Mutating a minibinder against a DUF1508 protein

The target was the DUF1508 domain-containing protein from Avrilella dinanensis.

Target sequence: MATFVITKNAHGKYKLAYHDYKGTAIAVGGALESKEECFLVIDEFKQDFHRADISSLRTPKDQHYFQMQLDEEVIFKSRKFNTLLRMEKALEDFKKNFVPSEVLDFTENIFEPHT

Starting binder sequence: DEFFELSFFSTQEILELFRELLENLDYEGAEEILIRIQRHIENPEGYSEKQIKRMKRIRSFFSRMKENWIEDNQ

Predicted complex (target, then binder):
């Protein structure tokens, strides 16, 4: 099952990462001000994906990546891929599998006893 | 030879450690983290049902990452 992972950076901002069903990090979004915004961004993106603008981009080092925009705002930017084919396969996996994905929250200390 | 308690680290720190172990192809270290998570799941005193459910989901996620990493490096 594909998974959105929520983490918090050193500045207290919240980051999103999409992982495919094998656990490979494919794309990232954020930084957001709260965990609630992360859930809203994920829910909005699932509802509105049909109108998202998907761009295929190339770096000066001949690597490939995609990004996805809603209303001219970049929501997700992928990792860099060494070939166009690998990028395209990752994009197709994202498009197929992100709607049923679960969300994992790594911002809490779940191993602390009852607090 | 690191002795640590998972309860002394943020879940995100554990994720970062797990990724570092996989990047160094240290599958025994990665497996040790999975075993430690499983111990908490099997000894649930002091944890809510919600925490245990999250531990199970996180263990499953880490296990898939490790399997993928092994497969990709063969």

All structures and binding outcomes here were computer predictions, not measurements.

The first variant put valine in place of Ile14 and glutamine in place of Arg54. Its predicted binding placed it above the starting binder. Val14 still lay against target Phe111, although binder His40 no longer did. Gln54 kept the arginine's contact with target Ile110 but lost its salt bridge to Asp105. These contacts did not explain the gain. The variant became the template, the design on which further mutations were made.

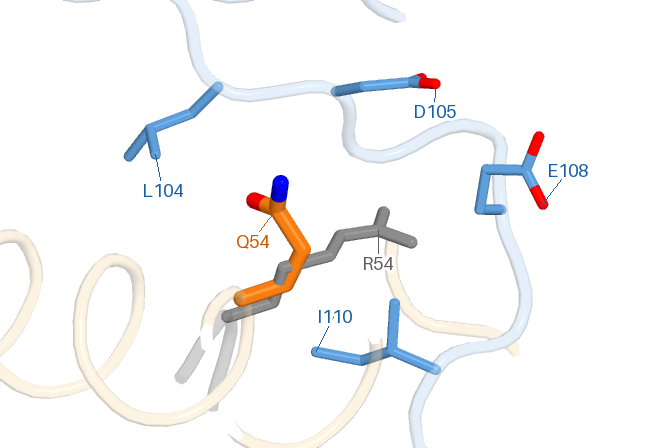
Glutamine (new, orange) in place of binder Arg54 (old, gray), with target Leu104, Asp105, Glu108 and Ile110 in blue. Dashes in these pictures mark polar contacts in a single prediction; a bond that most other predictions lack is treated as absent in the text.

For phenylalanine in place of both Tyr47 and Arg64, the binding prediction was a loss. Phe47 still covered target Phe111, Glu112 and Pro113 but, lacking a hydroxyl, could not hydrogen-bond to the Phe111 backbone. Phe64 traded a salt bridge with target Glu102 for packing against Met1 and Tyr21. Either lost polar interaction could have been responsible.

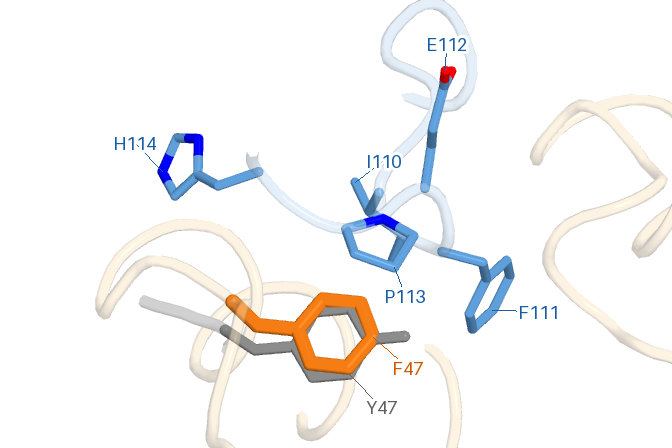
Phenylalanine in place of binder Tyr47, with target Ile110 through His114.

Against the template, a variant with glutamine in place of Arg64 lost on predicted affinity. The neutral side chain met target Lys22 instead of pairing with Glu102, and binder Phe61 slipped off target Thr3. Both replacements of Arg64 had removed its charge, suggesting that the charge was useful.

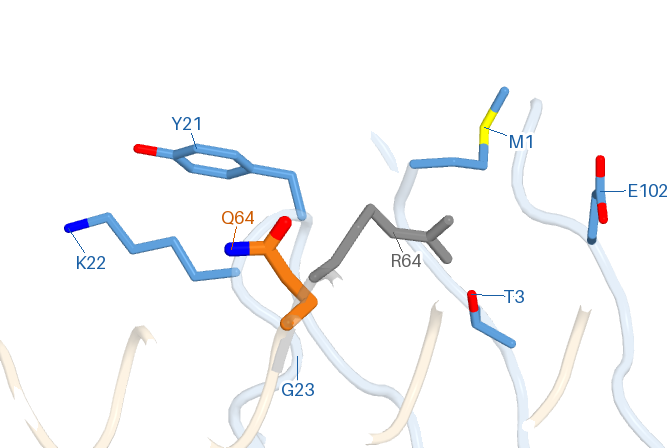
Glutamine in place of binder Arg64, with target Thr3, Lys22 and Glu102.

With isoleucine in place of Arg19 and phenylalanine in place of Tyr27, modelled binding strength stayed about the same. Ile19 grazed target His19, as the arginine had, and also Gly23, while position 27 had no lasting contact in either form. Binder Trp69 took over from Asn68 at target Lys22, and binder Phe61 left target His19. The pair was not kept.

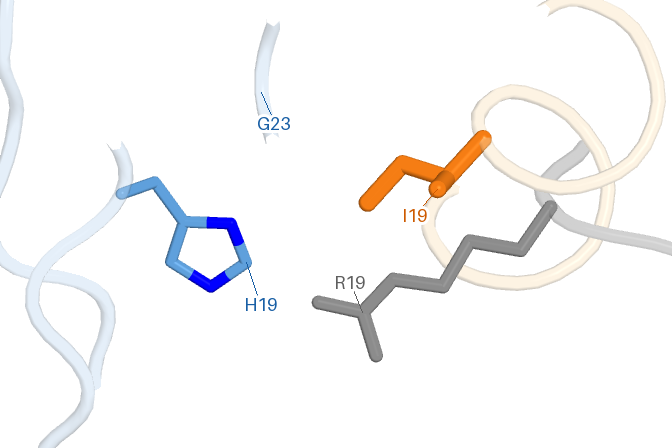
Isoleucine in place of binder Arg19, with target His19 and Gly23.

Isoleucine in place of Arg19, tried alone, ranked above the template in predicted binding and was carried forward. The arginine had only brushed target His19 and the isoleucine made no steady contact, so the interface offered no clear explanation. The comparison did suggest that the Tyr27 mutation had offset this benefit in the previous variant.

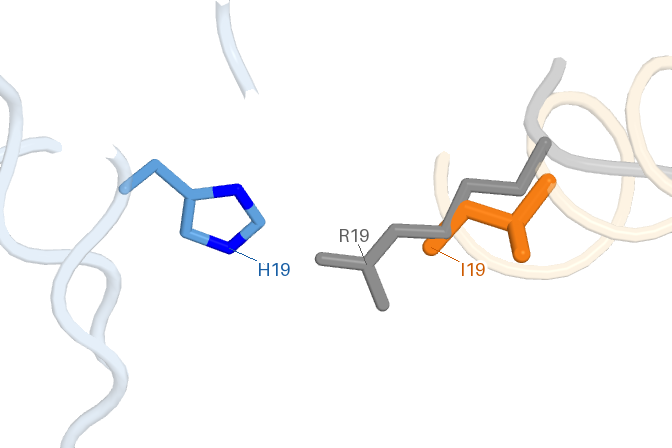
Isoleucine in place of binder Arg19, with target His19.

For threonine in place of Phe61, the binding prediction was a large loss. From the binder's third helix, the ring had spanned target Thr3, Val5, His19, Leu104 and Phe106, whereas threonine reached only Leu104. Binder Gln12 also lost its hydrogen bonds to target Lys8 and Phe106. A small polar side chain probably could not cover this broad, partly hydrophobic surface.

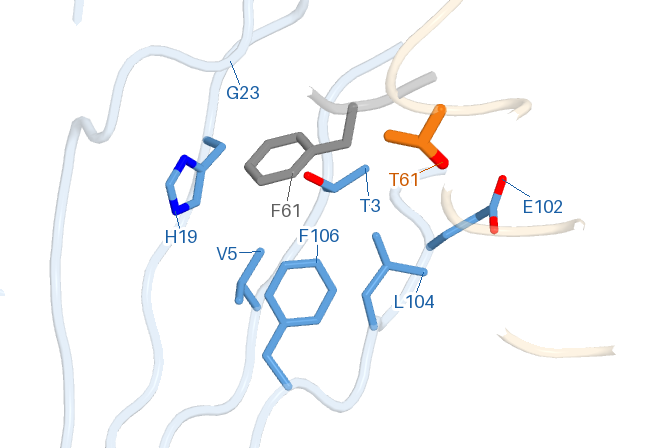
Threonine in place of binder Phe61, with target Thr3, Val5, His19, Leu104 and Phe106.

Compared with the template, the variant with glutamine in place of Phe62 lost on computed affinity. The original ring had rested against target Phe106, which glutamine merely skimmed. A polar amide was probably a poor substitute for contact between two aromatic rings.

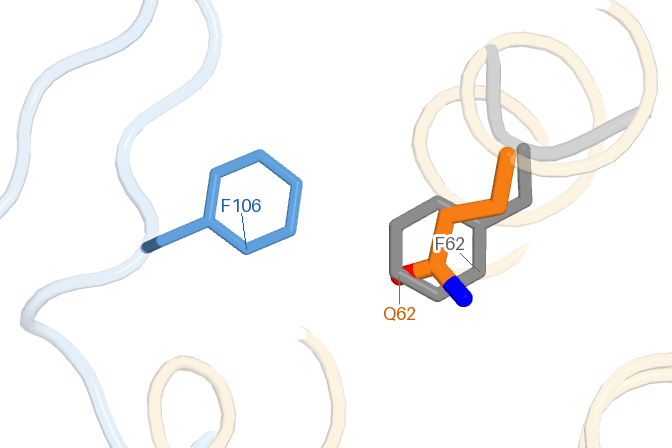
Glutamine in place of binder Phe62, with target Phe106.

With isoleucine in place of Thr11 and arginine in place of Phe61, expected binding strength shrank sharply. The complex could not be modelled reliably, leaving the new contacts unknown. Thr11 had touched target Phe106 and Ile110 and hydrogen-bonded to the backbone of Glu108 and Ile110. Removing its hydroxyl, putting a charge into Phe61's hydrophobic seat, or both could have done the damage.

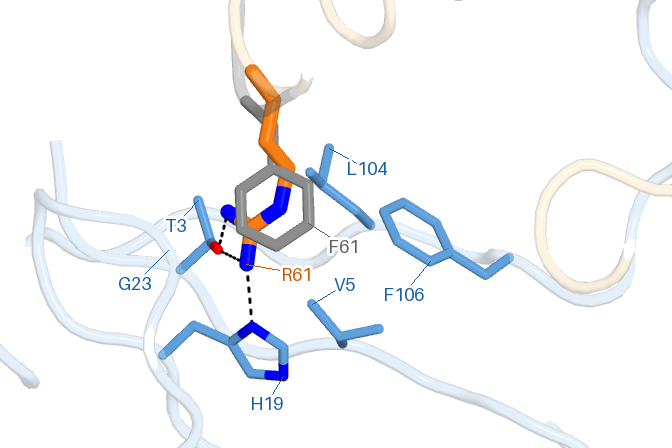
Arginine in place of binder Phe61, with target Thr3, Val5, His19, Leu104 and Phe106.

Glutamate in place of Leu15 put predicted binding far below the template's. Both side chains touched target Phe106, and binder Thr11 even gained a backbone hydrogen bond with target Glu108. The likely cost lay in burying a carboxylate against a hydrophobic ring: a contact could survive while its chemistry became unfavorable.

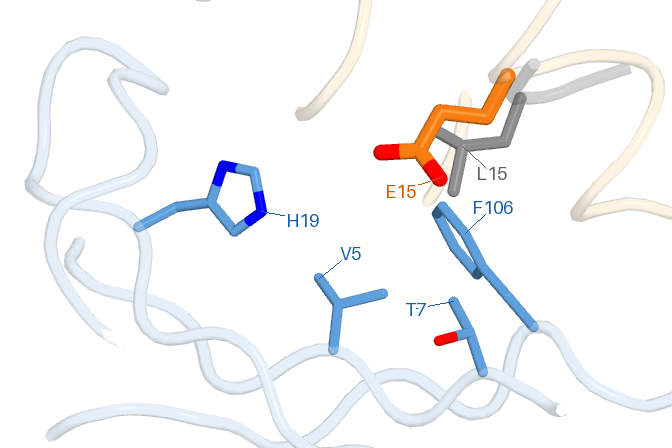
Glutamate in place of binder Leu15, with target Val5, Thr7, His19 and Phe106.

For alanine in place of Leu6 and leucine in place of Phe62, the prediction was a loss of binding. Ala6 fell short of target Phe111, which Leu6 had touched, and position 62 lost its hold on target Phe106. Both replacements were hydrophobic but smaller, so reach seemed to matter, although their effects could not be separated.

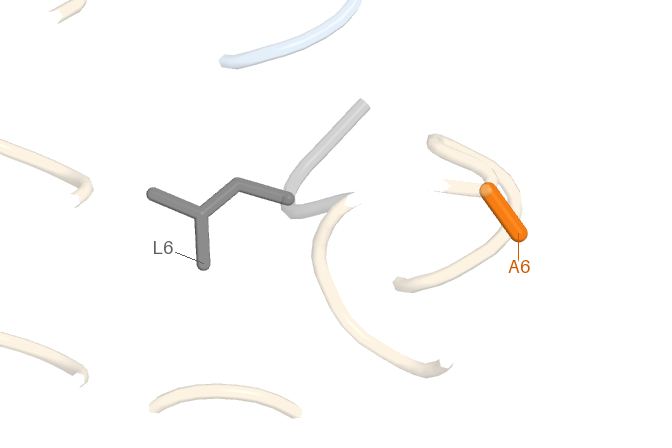
Alanine in place of binder Leu6, with the old binder laid onto the new pose.

Against the template, a variant with glutamate in place of Ser7 and tyrosine in place of Phe61 roughly tied on predicted affinity and was not kept. Position 7 stayed at the fringe of target Phe111 and Pro113. Tyr61 held target Thr3, Leu104 and Phe106 but lost Val5 and His19, while binder Asn68 shifted from target Lys22 to Tyr21. Retaining an aromatic ring may have preserved enough coverage.

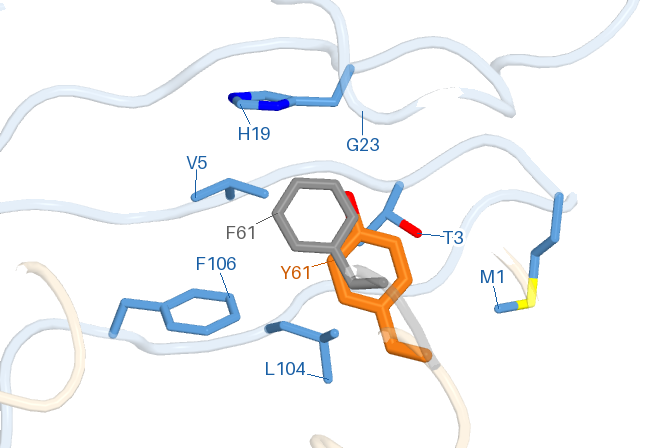
Tyrosine in place of binder Phe61, with target Thr3, Val5, His19, Leu104 and Phe106.

With lysine in place of Ser10 and glutamine in place of Met65, modelled binding weakened. Lys10 met target Asn109 more fully than serine had, and Gln65 kept methionine's contact with target Gly23. The contacts did not account for the decline, though greater polarity at position 65 may have contributed.

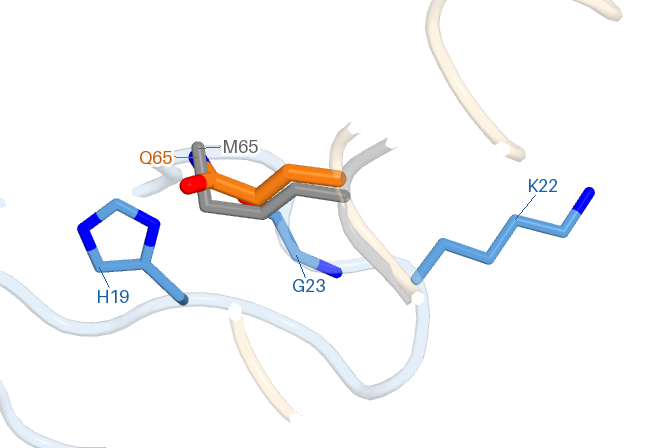
Glutamine in place of binder Met65, with target His19, Lys22 and Gly23.

Asparagine in place of Gln12, together with isoleucine in place of Gln54, ranked below the template in predicted binding. The shorter Asn12 kept the hydrogen bonds to the target backbone at Lys8 and Phe106 but no longer nestled against Thr7 and Phe106. Position 54 still touched target Ile110. Lost packing was a plausible cause, but neither mutation was tested alone.

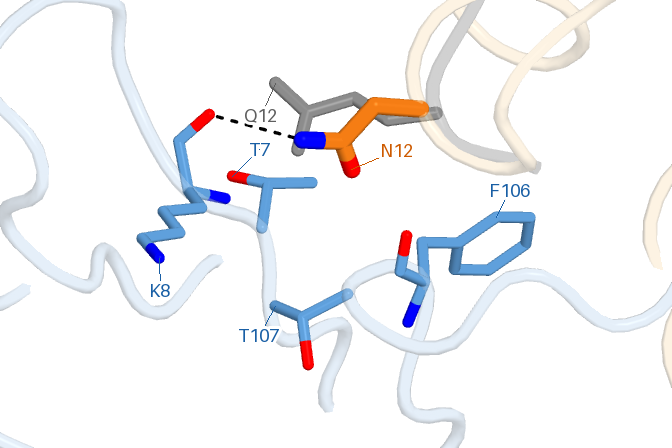
Asparagine in place of binder Gln12, with target Thr7, Lys8, Phe106 and Thr107.

For tryptophan in place of Gln12 and arginine in place of Gln51, the computed result was a large loss of binding. Trp12 added contacts with target Val5 and His19 but gave up the hydrogen bonds to Lys8 and Phe106. Arg51 leaned on target Ile110 without glutamine's bonds to the backbone of Ile110 and Glu112. Extra bulk apparently could not replace well-placed hydrogen bonds.

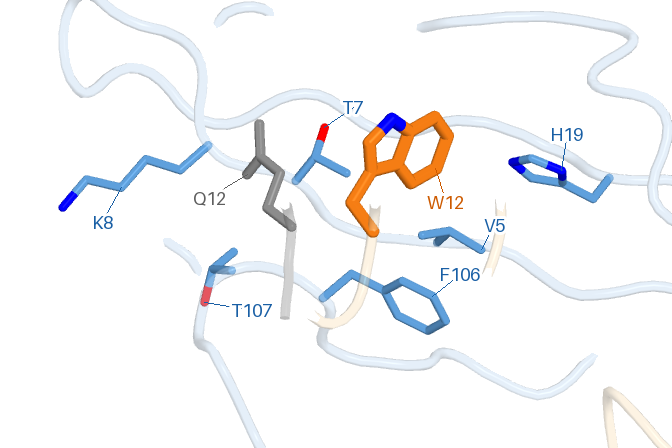
Tryptophan in place of binder Gln12, with target Val5, Thr7, Lys8, His19 and Phe106.

Against the template, the variant with lysine in place of Glu49 and histidine in place of Lys50 won on predicted affinity, and both mutations were kept. Neither original residue had steadily touched the target, nor did Lys49, but His50 hydrogen-bonded to target Glu108. Binder Thr11 also gained contact with target Phe111, while binder Ile58 left target Ile110. The new bond may have helped, as may removing a negative charge when facing an acidic target segment.

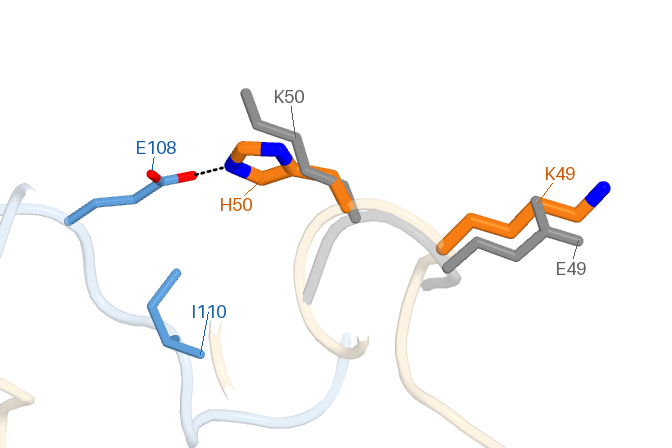
Histidine in place of binder Lys50 and lysine in place of Glu49, with target Glu108 and Ile110.

With methionine in place of Phe61, predicted binding strength shrank. Methionine retained target Val5, Leu104 and Phe106 but missed Thr3 and His19. The loss was milder than with threonine, consistent with a long hydrophobic chain doing part of the ring's job.

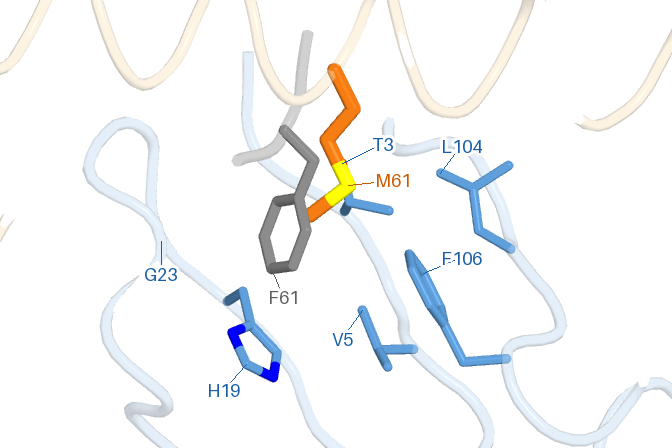
Methionine in place of binder Phe61, with target Thr3, Val5, His19, Leu104 and Phe106.

The best design overall carried Val14, Ile19, Lys49, His50 and Gln54. It was predicted to bind far better than the start, with a confidently modelled interface.

Final binder sequence: DEFFELSFFSTQEVLELFIELLENLDYEGAEEILIRIQRHIENPEGYSKHQIKQMKRIRSFFSRMKENWIEDNQ

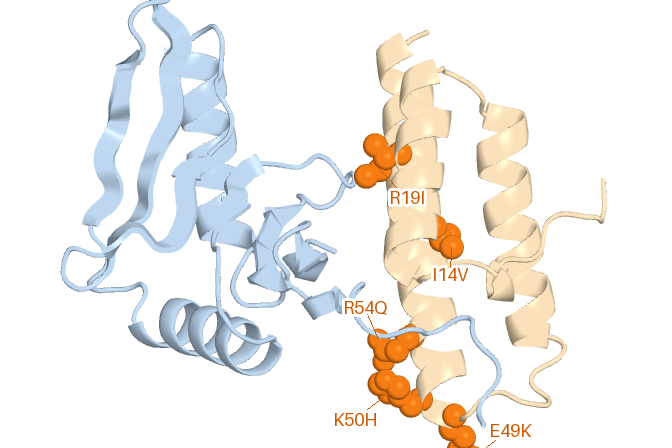
The final complex, with the target pale blue, the binder pale orange and side chains that differ from the start as orange spheres.

The predictions favored a binder that surrounded target Phe106, Ile110 and Phe111 with hydrophobic side chains. Binder Leu15, Ile58 and Phe62 enclosed Phe106, while binder Leu6, Val14, Ile37, Tyr47 and Met55 gathered around Phe111, with Met55 also reaching Ile110. Binder position 61 did best with an aromatic ring, phenylalanine or probably tyrosine, lying across the target's strands.

Around this core, the predictions favored hydrogen bonds to the target backbone from binder Thr11, Gln12, Tyr47 and Gln51, though those positions were only changed in paired mutations. They also favored binder Arg64, which finally bonded to target Met1, Thr3 and Tyr21 rather than Glu102, along with binder Ile19 and the pairs Val14 with Gln54 and Lys49 with His50. The changes to avoid were charged or small polar residues in the core, shorter side chains that lost their packing, and replacements that sacrificed hydrogen bonds to the target backbone.